The starting design is a 94-residue helical minibinder set against UDP-glucose 4-epimerase. Every structure and binding effect described here is computed, and none is measured.

Target sequence: MAYTRVDITENAEKALKELKLKHGSVIFHLSGGCCDGSSPMLLPKEDFYLDESDIFMGEIGGVKFYMNEAQFEYWKHTHLTIDITEGRGSSFSLEIPEGYRFVVKSRLLTKEEEHHFNK

Starting binder sequence: HPETPEERKKRLRRRRMRLILKEMRKLKPKMRKLRRKLERMAGPEIVRQILEEEDEYDLSGFSPEFLAILREYRMASNEYNQLKDYYPRLKKKQ

Folding the sequences together gives this model.
């Protein structure tokens, strides 16, 4: 497919590759937040139970990216780019002990993208 | 006798669940404190509109102090909501 809903920056992808080597199978899940600067969680695949409320958004760096239905209603007209930033959080995301966090950067879908994903 | 791999998974999951609840208990009072600060600066109705309504509120007239507190609130709220979603998923794996 030529269109994507989610992409990843080069710096975040480098970090993701290291985390995959350390932790094995992982997934991204976005369930909280609004606005740019929201953080998805990177979780071990075995620790996260997907259910019918989860929407598959795409694959970045070989890792599947999901969000729950509530978050999809917020983000549904946007394209997401996952980046990395310095910062600490108290979340259980796998990158936090390394001293950084994944963050969302967003833009509106183009008319072509909107037409494609709404089909 | 040594712990089986399955017993280890259950033990680590229970520990993670306890740590999530502990963190949520810290975040909720922090969010309340931050919201009260915002409300003292802009009034409860404006803060309600900024935080709870779908429409994007125009923030251009607010002080840098207000915006910094709002950012801190949104980060804490995001984290709290992530943990609130994550906890029942771990419980289902029991």
């Amino acid at each position: 497919m030529a269109y994507t809903r989610v992409d990843i920056t080069e710096n975040a992808e480098k970090a993701l590759k290291e985390l995959k080597l350390k932790h094995g199978s992982v997934i991204f899940h976005l369930s909280g937040g609004c606005c740019d600067g929201s953080s998805p969680m990177l979780l071990p695949k075995e620790d996260f139970y997907l259910d019918e409320s989860d929407i598959f958004m795409g694959e970045i760096g070989g890792v599947k990216f999901y969000m729950n239905e509530a978050q999809f209603e917020y983000w549904k007209h946007t394209h997401l780019t996952i980046d990395i930033t310095e910062g600490r959080g108290s979340s259980f995301s796998l990158e936090i002990p390394e001293g950084y966090r994944f963050v969302v950067k967003s833009r509106l879908l183009t008319k072509e993208e909107e037409h494609h994903f709404n089909k | 006798h040594p712990e089986t791999p399955e017993e280890r998974k259950k033990r680590l999951r229970r520990r993670r669940m306890r740590l999530i609840l502990k963190e949520m208990r810290k975040l909720k009072p922090k969010m309340r404190k931050l919201r009260r600060k915002l409300e003292r600066m802009a009034g409860p109705e404006i803060v309600r509109q900024i935080l709870e309504e779908e429409d994007e509120y125009d923030l251009s007239g607010f002080s840098p102090e207000f915006l910094a507190i709002l950012r801190e609130y949104r980060m804490a709220s995001n984290e709290y909501n992530q943990l609130k979603d994550y906890y029942p998923r771990l419980k289902k794996k029991q």

The binder rests on the target through helices 1 and 3. On helix 1, Leu19, Ile20 and Glu23 gather around target Phe92, while Arg16 pairs with target Asp47. Helix 3 runs from Asn78, beside target Gly32 and Gly33, through Tyr86, which covers target Met41, Leu43 and Phe48, to a basic tail lying along target Tyr49. This design is the first current lead.

## Design 1: p.Asp85Thr

Modeling suggests that the binder loses affinity with p.Asp85Thr. This helix 3 position lies against target Ser31 as either aspartate or threonine, and binder Arg89 even adds a salt bridge to target Asp51. The contacts do not explain the loss. Asp85 stays.

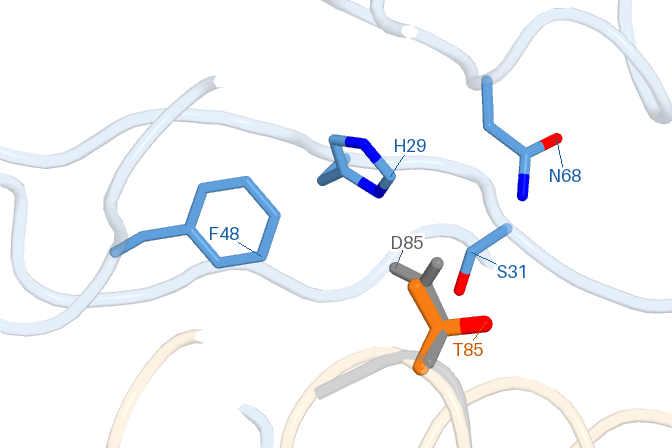
Binder p.Asp85Thr, with the old side chain in gray, the new one in orange, and target His29, Ser31, Phe48 and Asn68 in blue. Dashes in these pictures mark polar contacts in a single prediction; the text goes by what most predictions agree on, which may be fewer bonds.

## Design 2: p.Arg16His and p.Ile20Phe

Predicted binding after p.Arg16His and p.Ile20Phe is far worse than that of the current lead. No reliable pose emerges. Histidine, shorter and mostly neutral, may fail to replace arginine's salt bridge to target Asp47, and phenylalanine may crowd target Phe92 where isoleucine fits. Either could be responsible, and neither is kept.

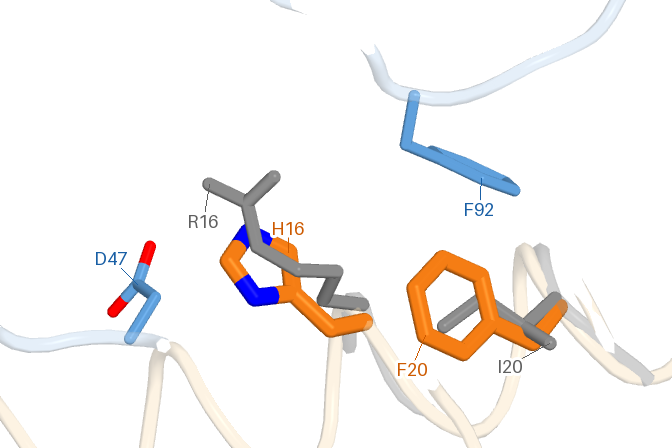
Binder p.Arg16His and p.Ile20Phe, laid onto the lead's pose beside target Asp47 and Phe92.

## Design 3: p.Gln82Asn

The computed effect of p.Gln82Asn on binding is strongly favorable. Glutamine at this helix 3 position touches target Met41 and hydrogen-bonds to the backbone of target Ser39. Asparagine keeps these contacts and also bonds to the target backbone at Ser31 and Gly32. One methylene shorter, it appears to hold its amide at a better distance from this glycine-rich loop. Binder Arg74 also meets target Cys35, although binder Lys92 loses its salt bridge to target Asp51. This becomes the current lead.

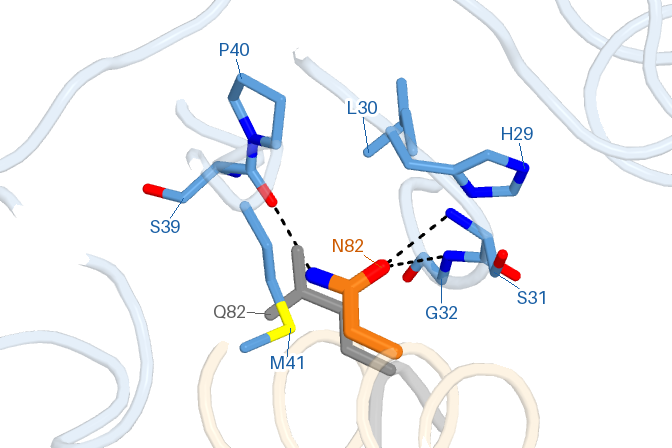
Binder p.Gln82Asn among target Ser31, Gly32, Ser39 and Met41.

## Design 4: p.Leu83Tyr

After p.Leu83Tyr, the binder is expected to show a large loss in affinity relative to the current lead. Leu83, on helix 3, contacts both Met41 and Phe92 of the target. Tyrosine keeps target Phe92 and reaches target Ser90 and the Ser91 backbone, but leaves Met41. Its new hydrogen bond seems a poor exchange for a compact hydrophobic fit. Leu83 stays.

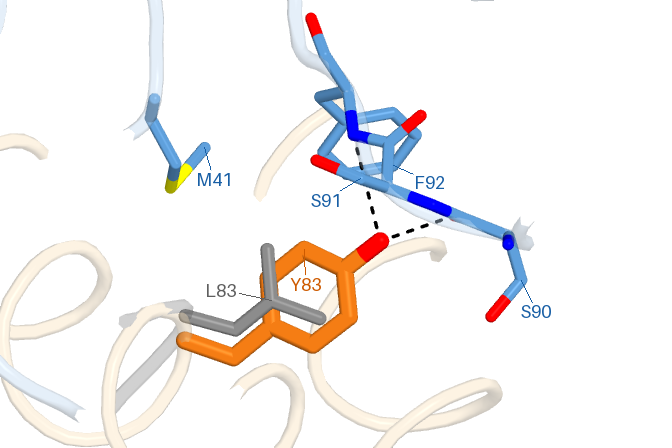
Binder p.Leu83Tyr with target Met41, Ser90, Ser91 and Phe92.

## Design 5: p.Arg89Leu

Our calculations indicate that p.Arg89Leu strongly disfavors complex formation. In the lead, Arg89 of helix 3 lies along target Phe48 and Tyr49, hydrogen-bonds to the latter's backbone and forms a salt bridge with target Asp54. The variant cannot be placed with confidence, plausibly because leucine lacks arginine's reach, charge and side-chain hydrogen-bond donors. The lead is unchanged.

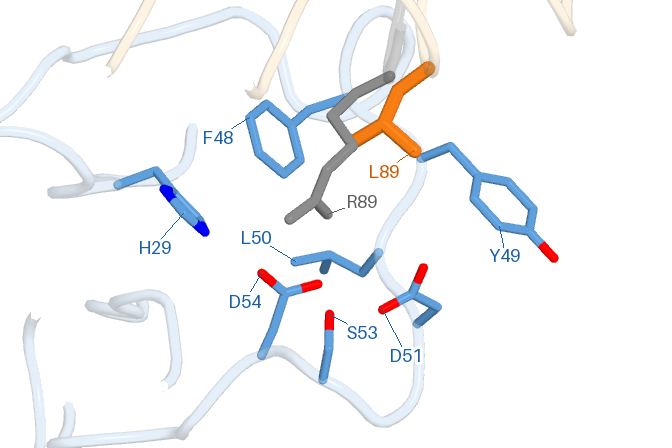
Binder p.Arg89Leu, laid onto the lead's pose near target Phe48, Tyr49 and Asp54.

## Design 6: p.Lys92Glu

Modeling suggests that p.Lys92Glu costs the binder affinity. Lys92, near the end of helix 3, leans on target Tyr49, whereas glutamate finds no lasting contact. With target Asp51 and Asp54 in the neighborhood, a negative charge is probably unwelcome. Lys92 stays.

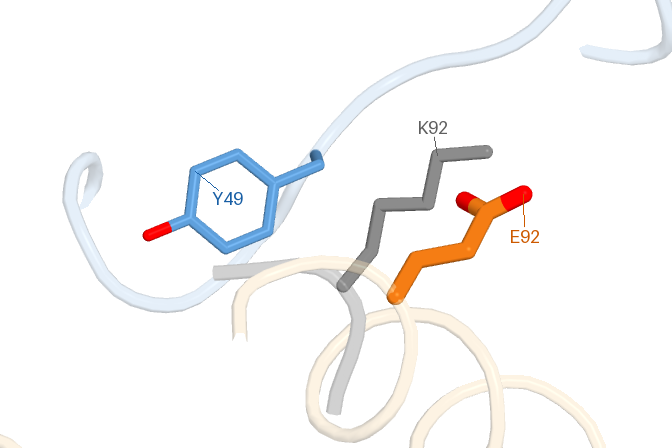
Binder p.Lys92Glu beside target Tyr49.

## Design 7: p.Lys93Leu

Predicted binding after p.Lys93Leu is better than that of the current lead. Lysine at the tip of helix 3 touches target Glu46, Asp47 and Tyr49 without forming a salt bridge. Leucine trades target Glu46 for Phe48 and keeps the rest. A nonpolar side chain likely makes better use of the aromatic surface here. The new lead carries p.Gln82Asn and p.Lys93Leu.

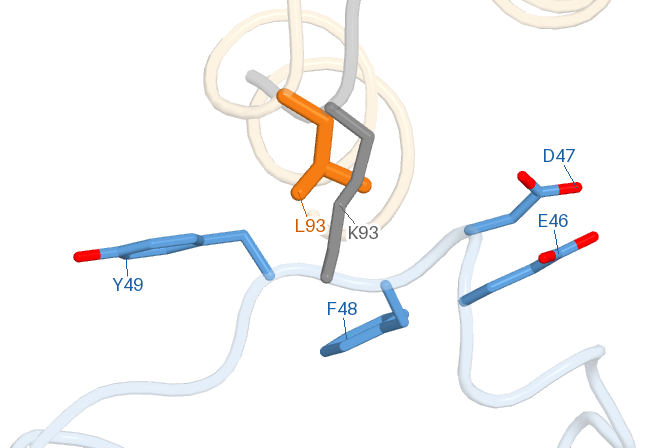
Binder p.Lys93Leu with target Glu46, Asp47, Phe48 and Tyr49.

## Design 8: p.Tyr86Gln

For binding to the target, p.Tyr86Gln is computed to be highly unfavorable. The tyrosine ring on helix 3 spans target Met41, Leu43 and Phe48. Glutamine retains only Leu43 of these and adds a hydrogen bond to the backbone of target Asp47. That bond apparently cannot repay the lost cover over a hydrophobic patch. Tyr86 stays.

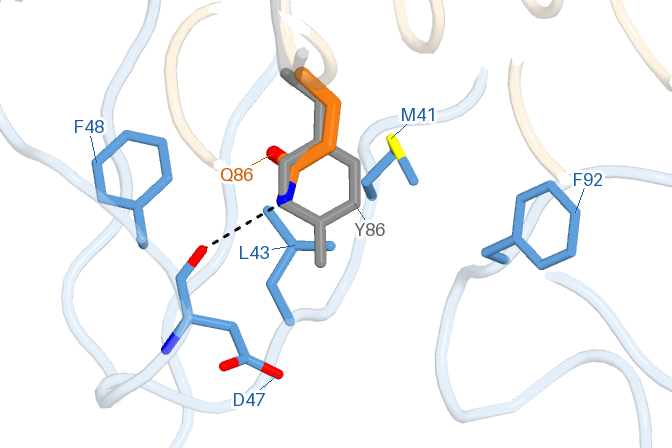
Binder p.Tyr86Gln with target Met41, Leu43, Asp47 and Phe48.

## Design 9: p.Glu53Met and p.Glu79Asp

After p.Glu53Met and p.Glu79Asp, the expected affinity is about level with the current lead. Position 53, on helix 2, has no stable target contact in either form. On helix 3, Glu79 pairs with target Arg88 and hydrogen-bonds to target Ser91, while Asp79 turns to target Arg101 and Ser90. One polar arrangement may simply replace an equivalent one. Neither substitution is carried forward.

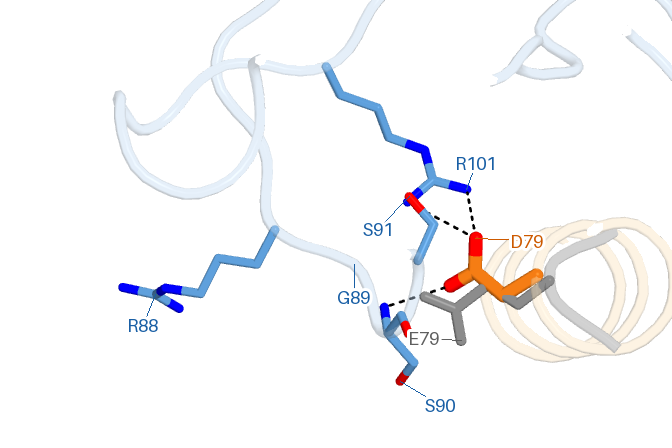
Binder p.Glu79Asp with target Arg88, Ser90, Ser91 and Arg101.

## Design 10: p.Arg89Met

Our calculations indicate that p.Arg89Met weighs heavily against complex formation. Methionine preserves the packing against target Phe48 and Tyr49 and adds target His29, but gives up the target Asp54 salt bridge and the hydrogen bonds to the Tyr49 backbone. Binder Tyr86 and Leu93 also slip off target Phe48. Read alongside leucine, this suggests that hydrophobic contact alone is insufficient here. Arg89 stays.

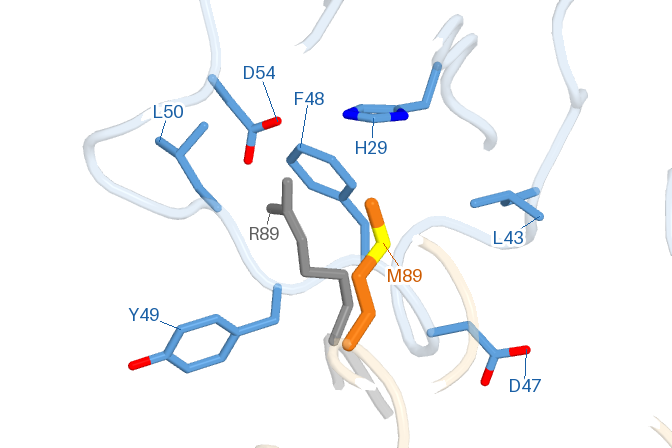
Binder p.Arg89Met with target His29, Phe48, Tyr49 and Asp54.

## Design 11: p.Arg16Lys and p.Glu54Gly

Modeling suggests that the binder gains affinity with p.Arg16Lys and p.Glu54Gly. In the lead, Arg16 only grazes target Phe92, whereas Lys16 settles against that ring and forms a salt bridge with target Asp47. Binder loop residue Glu54 has no persistent contact, and glycine just brushes target Cys34, Cys35 and Tyr74. Its neighbor, binder Asp55, now engages target Cys35 and the Asp36 backbone, perhaps because glycine frees the loop. The contributions cannot be separated, and both substitutions enter the lead.

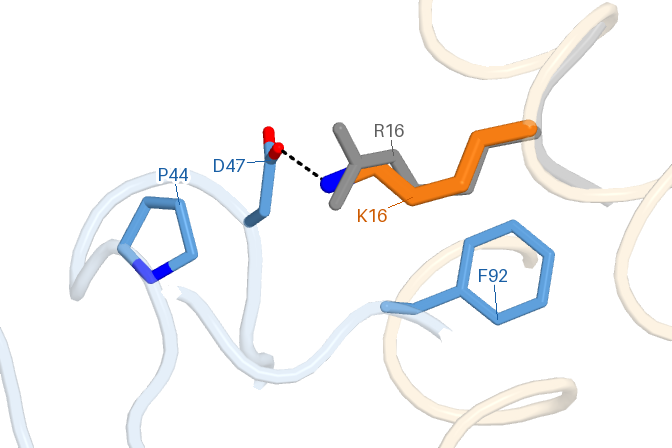
Binder p.Arg16Lys with target Pro44, Asp47 and Phe92.

## Design 12: p.Arg89Glu

Binding after p.Arg89Glu is predicted to be much worse than that of the current lead. Glutamate holds none of arginine's contacts with target Phe48, Tyr49 and Asp54. On helix 1, Lys9 and Arg13 also lose their salt bridges to target Glu46 and Asp47. Repulsion from this acidic stretch would account for the wider disruption. The substitution is dropped.

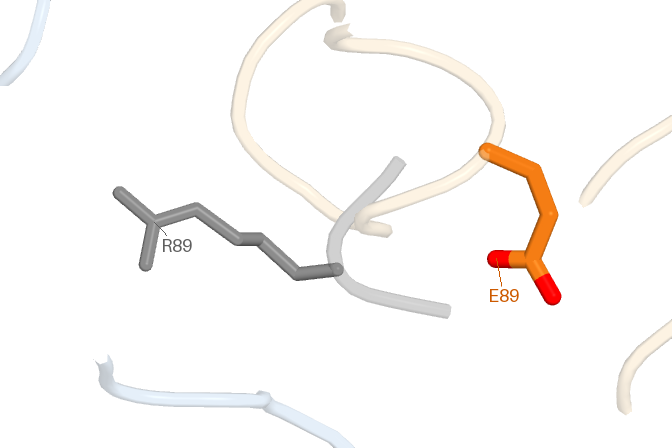
Binder p.Arg89Glu, with the old binder laid onto the new pose and no target residue near enough to draw.

## Design 13: p.Glu23Tyr and p.Lys92His

The modeled effect of p.Glu23Tyr with p.Lys92His is strongly unfavorable. The binder adopts a different pose, in which position 23 leaves target Phe92 for target Ser31 and Gly32, and His92 lacks lysine's contact with target Tyr49. Either substitution could unsettle the original arrangement. Neither is kept.

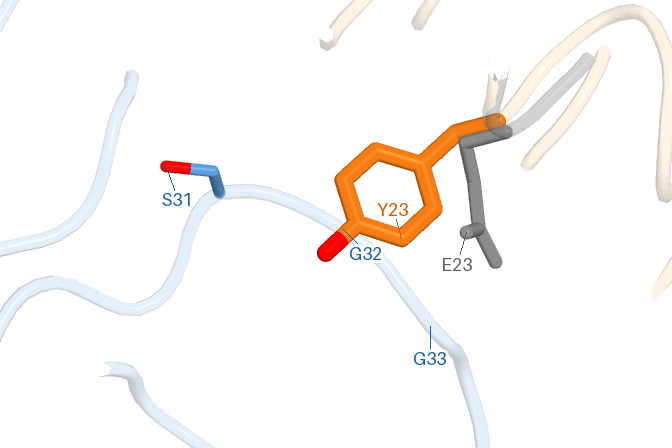
Binder p.Glu23Tyr near target Ser31, Gly32 and Gly33, with the old binder laid onto the new pose.

## Design 14: p.Ser77Ala

After p.Ser77Ala, the binder is expected to roughly match the current lead in affinity. Serine and alanine alike only skim target Gly32, so the hydroxyl at this helix 3 position seems to contribute little. The lead keeps Ser77.

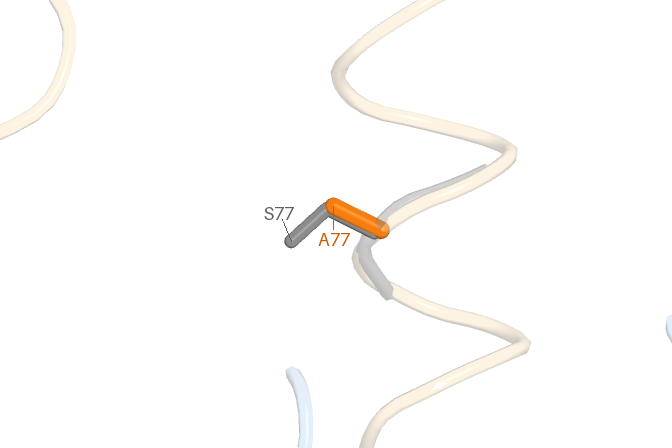
Binder p.Ser77Ala, with no target residue close enough to draw.

## Design 15: p.Glu23Tyr and p.Arg74Val

Our calculations indicate that p.Glu23Tyr with p.Arg74Val greatly disfavors the complex. In the lead, Glu23 rests against target Phe92, and Arg74 of helix 3 against target Cys34 and Cys35. The variant has no dependable pose. Tyrosine may be too bulky, and valine is short and a poorer helix former, but neither effect is isolated. The lead stands.

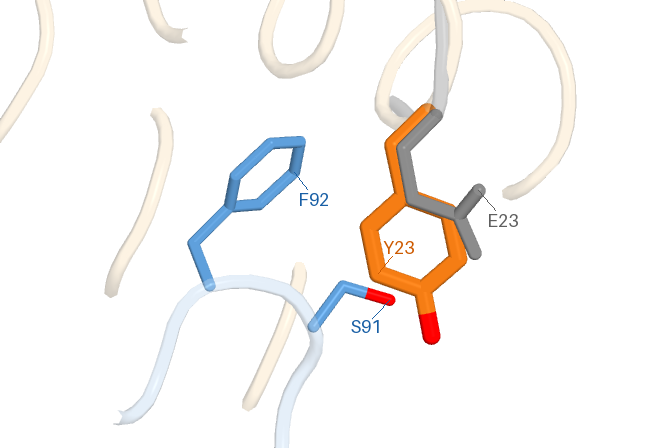
Binder p.Glu23Tyr, laid onto the lead's pose beside target Ser91 and Phe92.

## Design 16: p.Glu23Trp

Modeling suggests a large loss of affinity upon p.Glu23Trp. Replacing the glutamate next to target Phe92 is enough by itself to leave the binder without a convincing placement. Together with the designs containing Tyr23, this suggests that a large ring fits poorly here, despite the prospect of aromatic stacking. Glu23 stays.

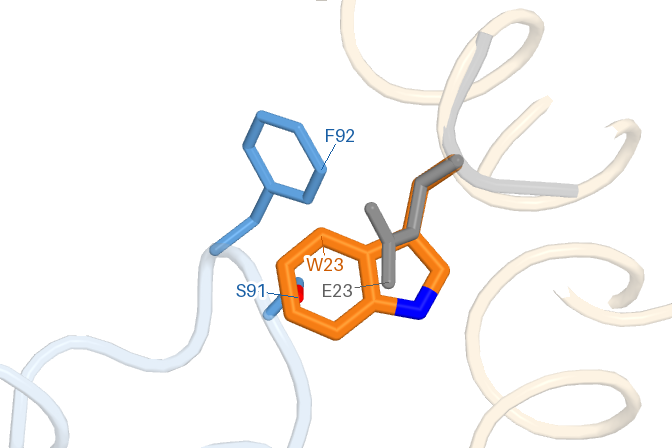
Binder p.Glu23Trp, laid onto the lead's pose beside target Ser91 and Phe92.

## Design 17: p.Arg13Lys and p.Leu19Pro

Computed binding after p.Arg13Lys and p.Leu19Pro is far worse than that of the current lead. Arg13 pairs with target Asp47 and hydrogen-bonds to the backbone of target Glu46, and lysine sustains neither contact. Pro19 still meets target Phe92 as leucine does, but proline lacks a backbone NH and may distort helix 1. Binder Lys16 also leaves that ring. The loss cannot be assigned to one substitution, and both are dropped.

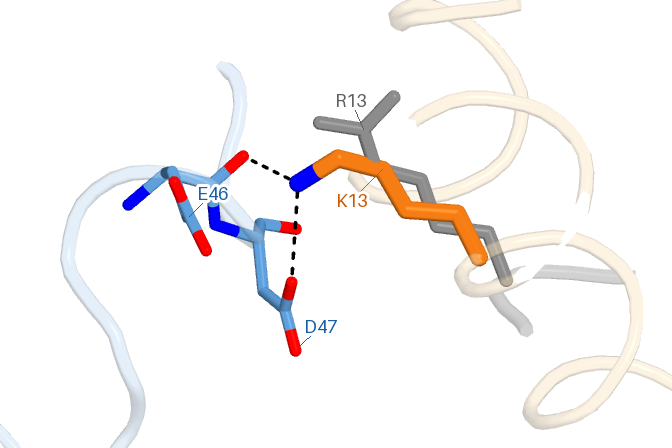
Binder p.Arg13Lys with target Glu46 and Asp47.

## The resulting design

Design 11 is the best of the series, carrying p.Arg16Lys, p.Glu54Gly, p.Gln82Asn and p.Lys93Leu. It is predicted to bind far better than the starting design, and its interface is modeled with confidence.

Final binder sequence: HPETPEERKKRLRRRKMRLILKEMRKLKPKMRKLRRKLERMAGPEIVRQILEEGDEYDLSGFSPEFLAILREYRMASNEYNNLKDYYPRLKKLQ

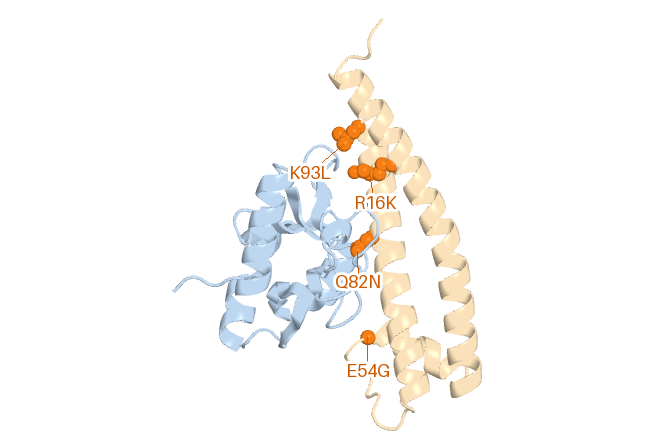
The whole final complex, with the target in pale blue, the binder in pale orange and the side chains that differ from the start as orange spheres.

## What the predictions favor

On binder helix 3, the predictions favor a short amide at 82 for the target backbone around Ser31, Gly32 and Ser39. They favor leucine at 83 and an aromatic ring at 86 for the hydrophobic surface of target Met41, Leu43, Phe48 and Phe92. Binder position 89 does best with arginine, which combines packing, hydrogen bonding and a charge complementary to target Asp54. Nearby on the binder, aspartate is preferred to threonine at 85, lysine to glutamate at 92, and leucine to lysine at 93.

On helix 1, the favored design presents Lys9, Arg13 and Lys16 to target Glu46 and Asp47, and sets Leu19, Ile20 and Glu23 around target Phe92. Binder Lys16 and Gly54 are supported only as a pair, while positions 53, 77 and 79 tolerate the substitutions tried.

The predictions argue against acidic residues at binder positions 89 and 92, nonpolar replacements at 89, large rings at 23 and 83, and a flexible polar side chain in place of the ring at 86. Proline within helix 1 is also suspect, although it is never tested alone.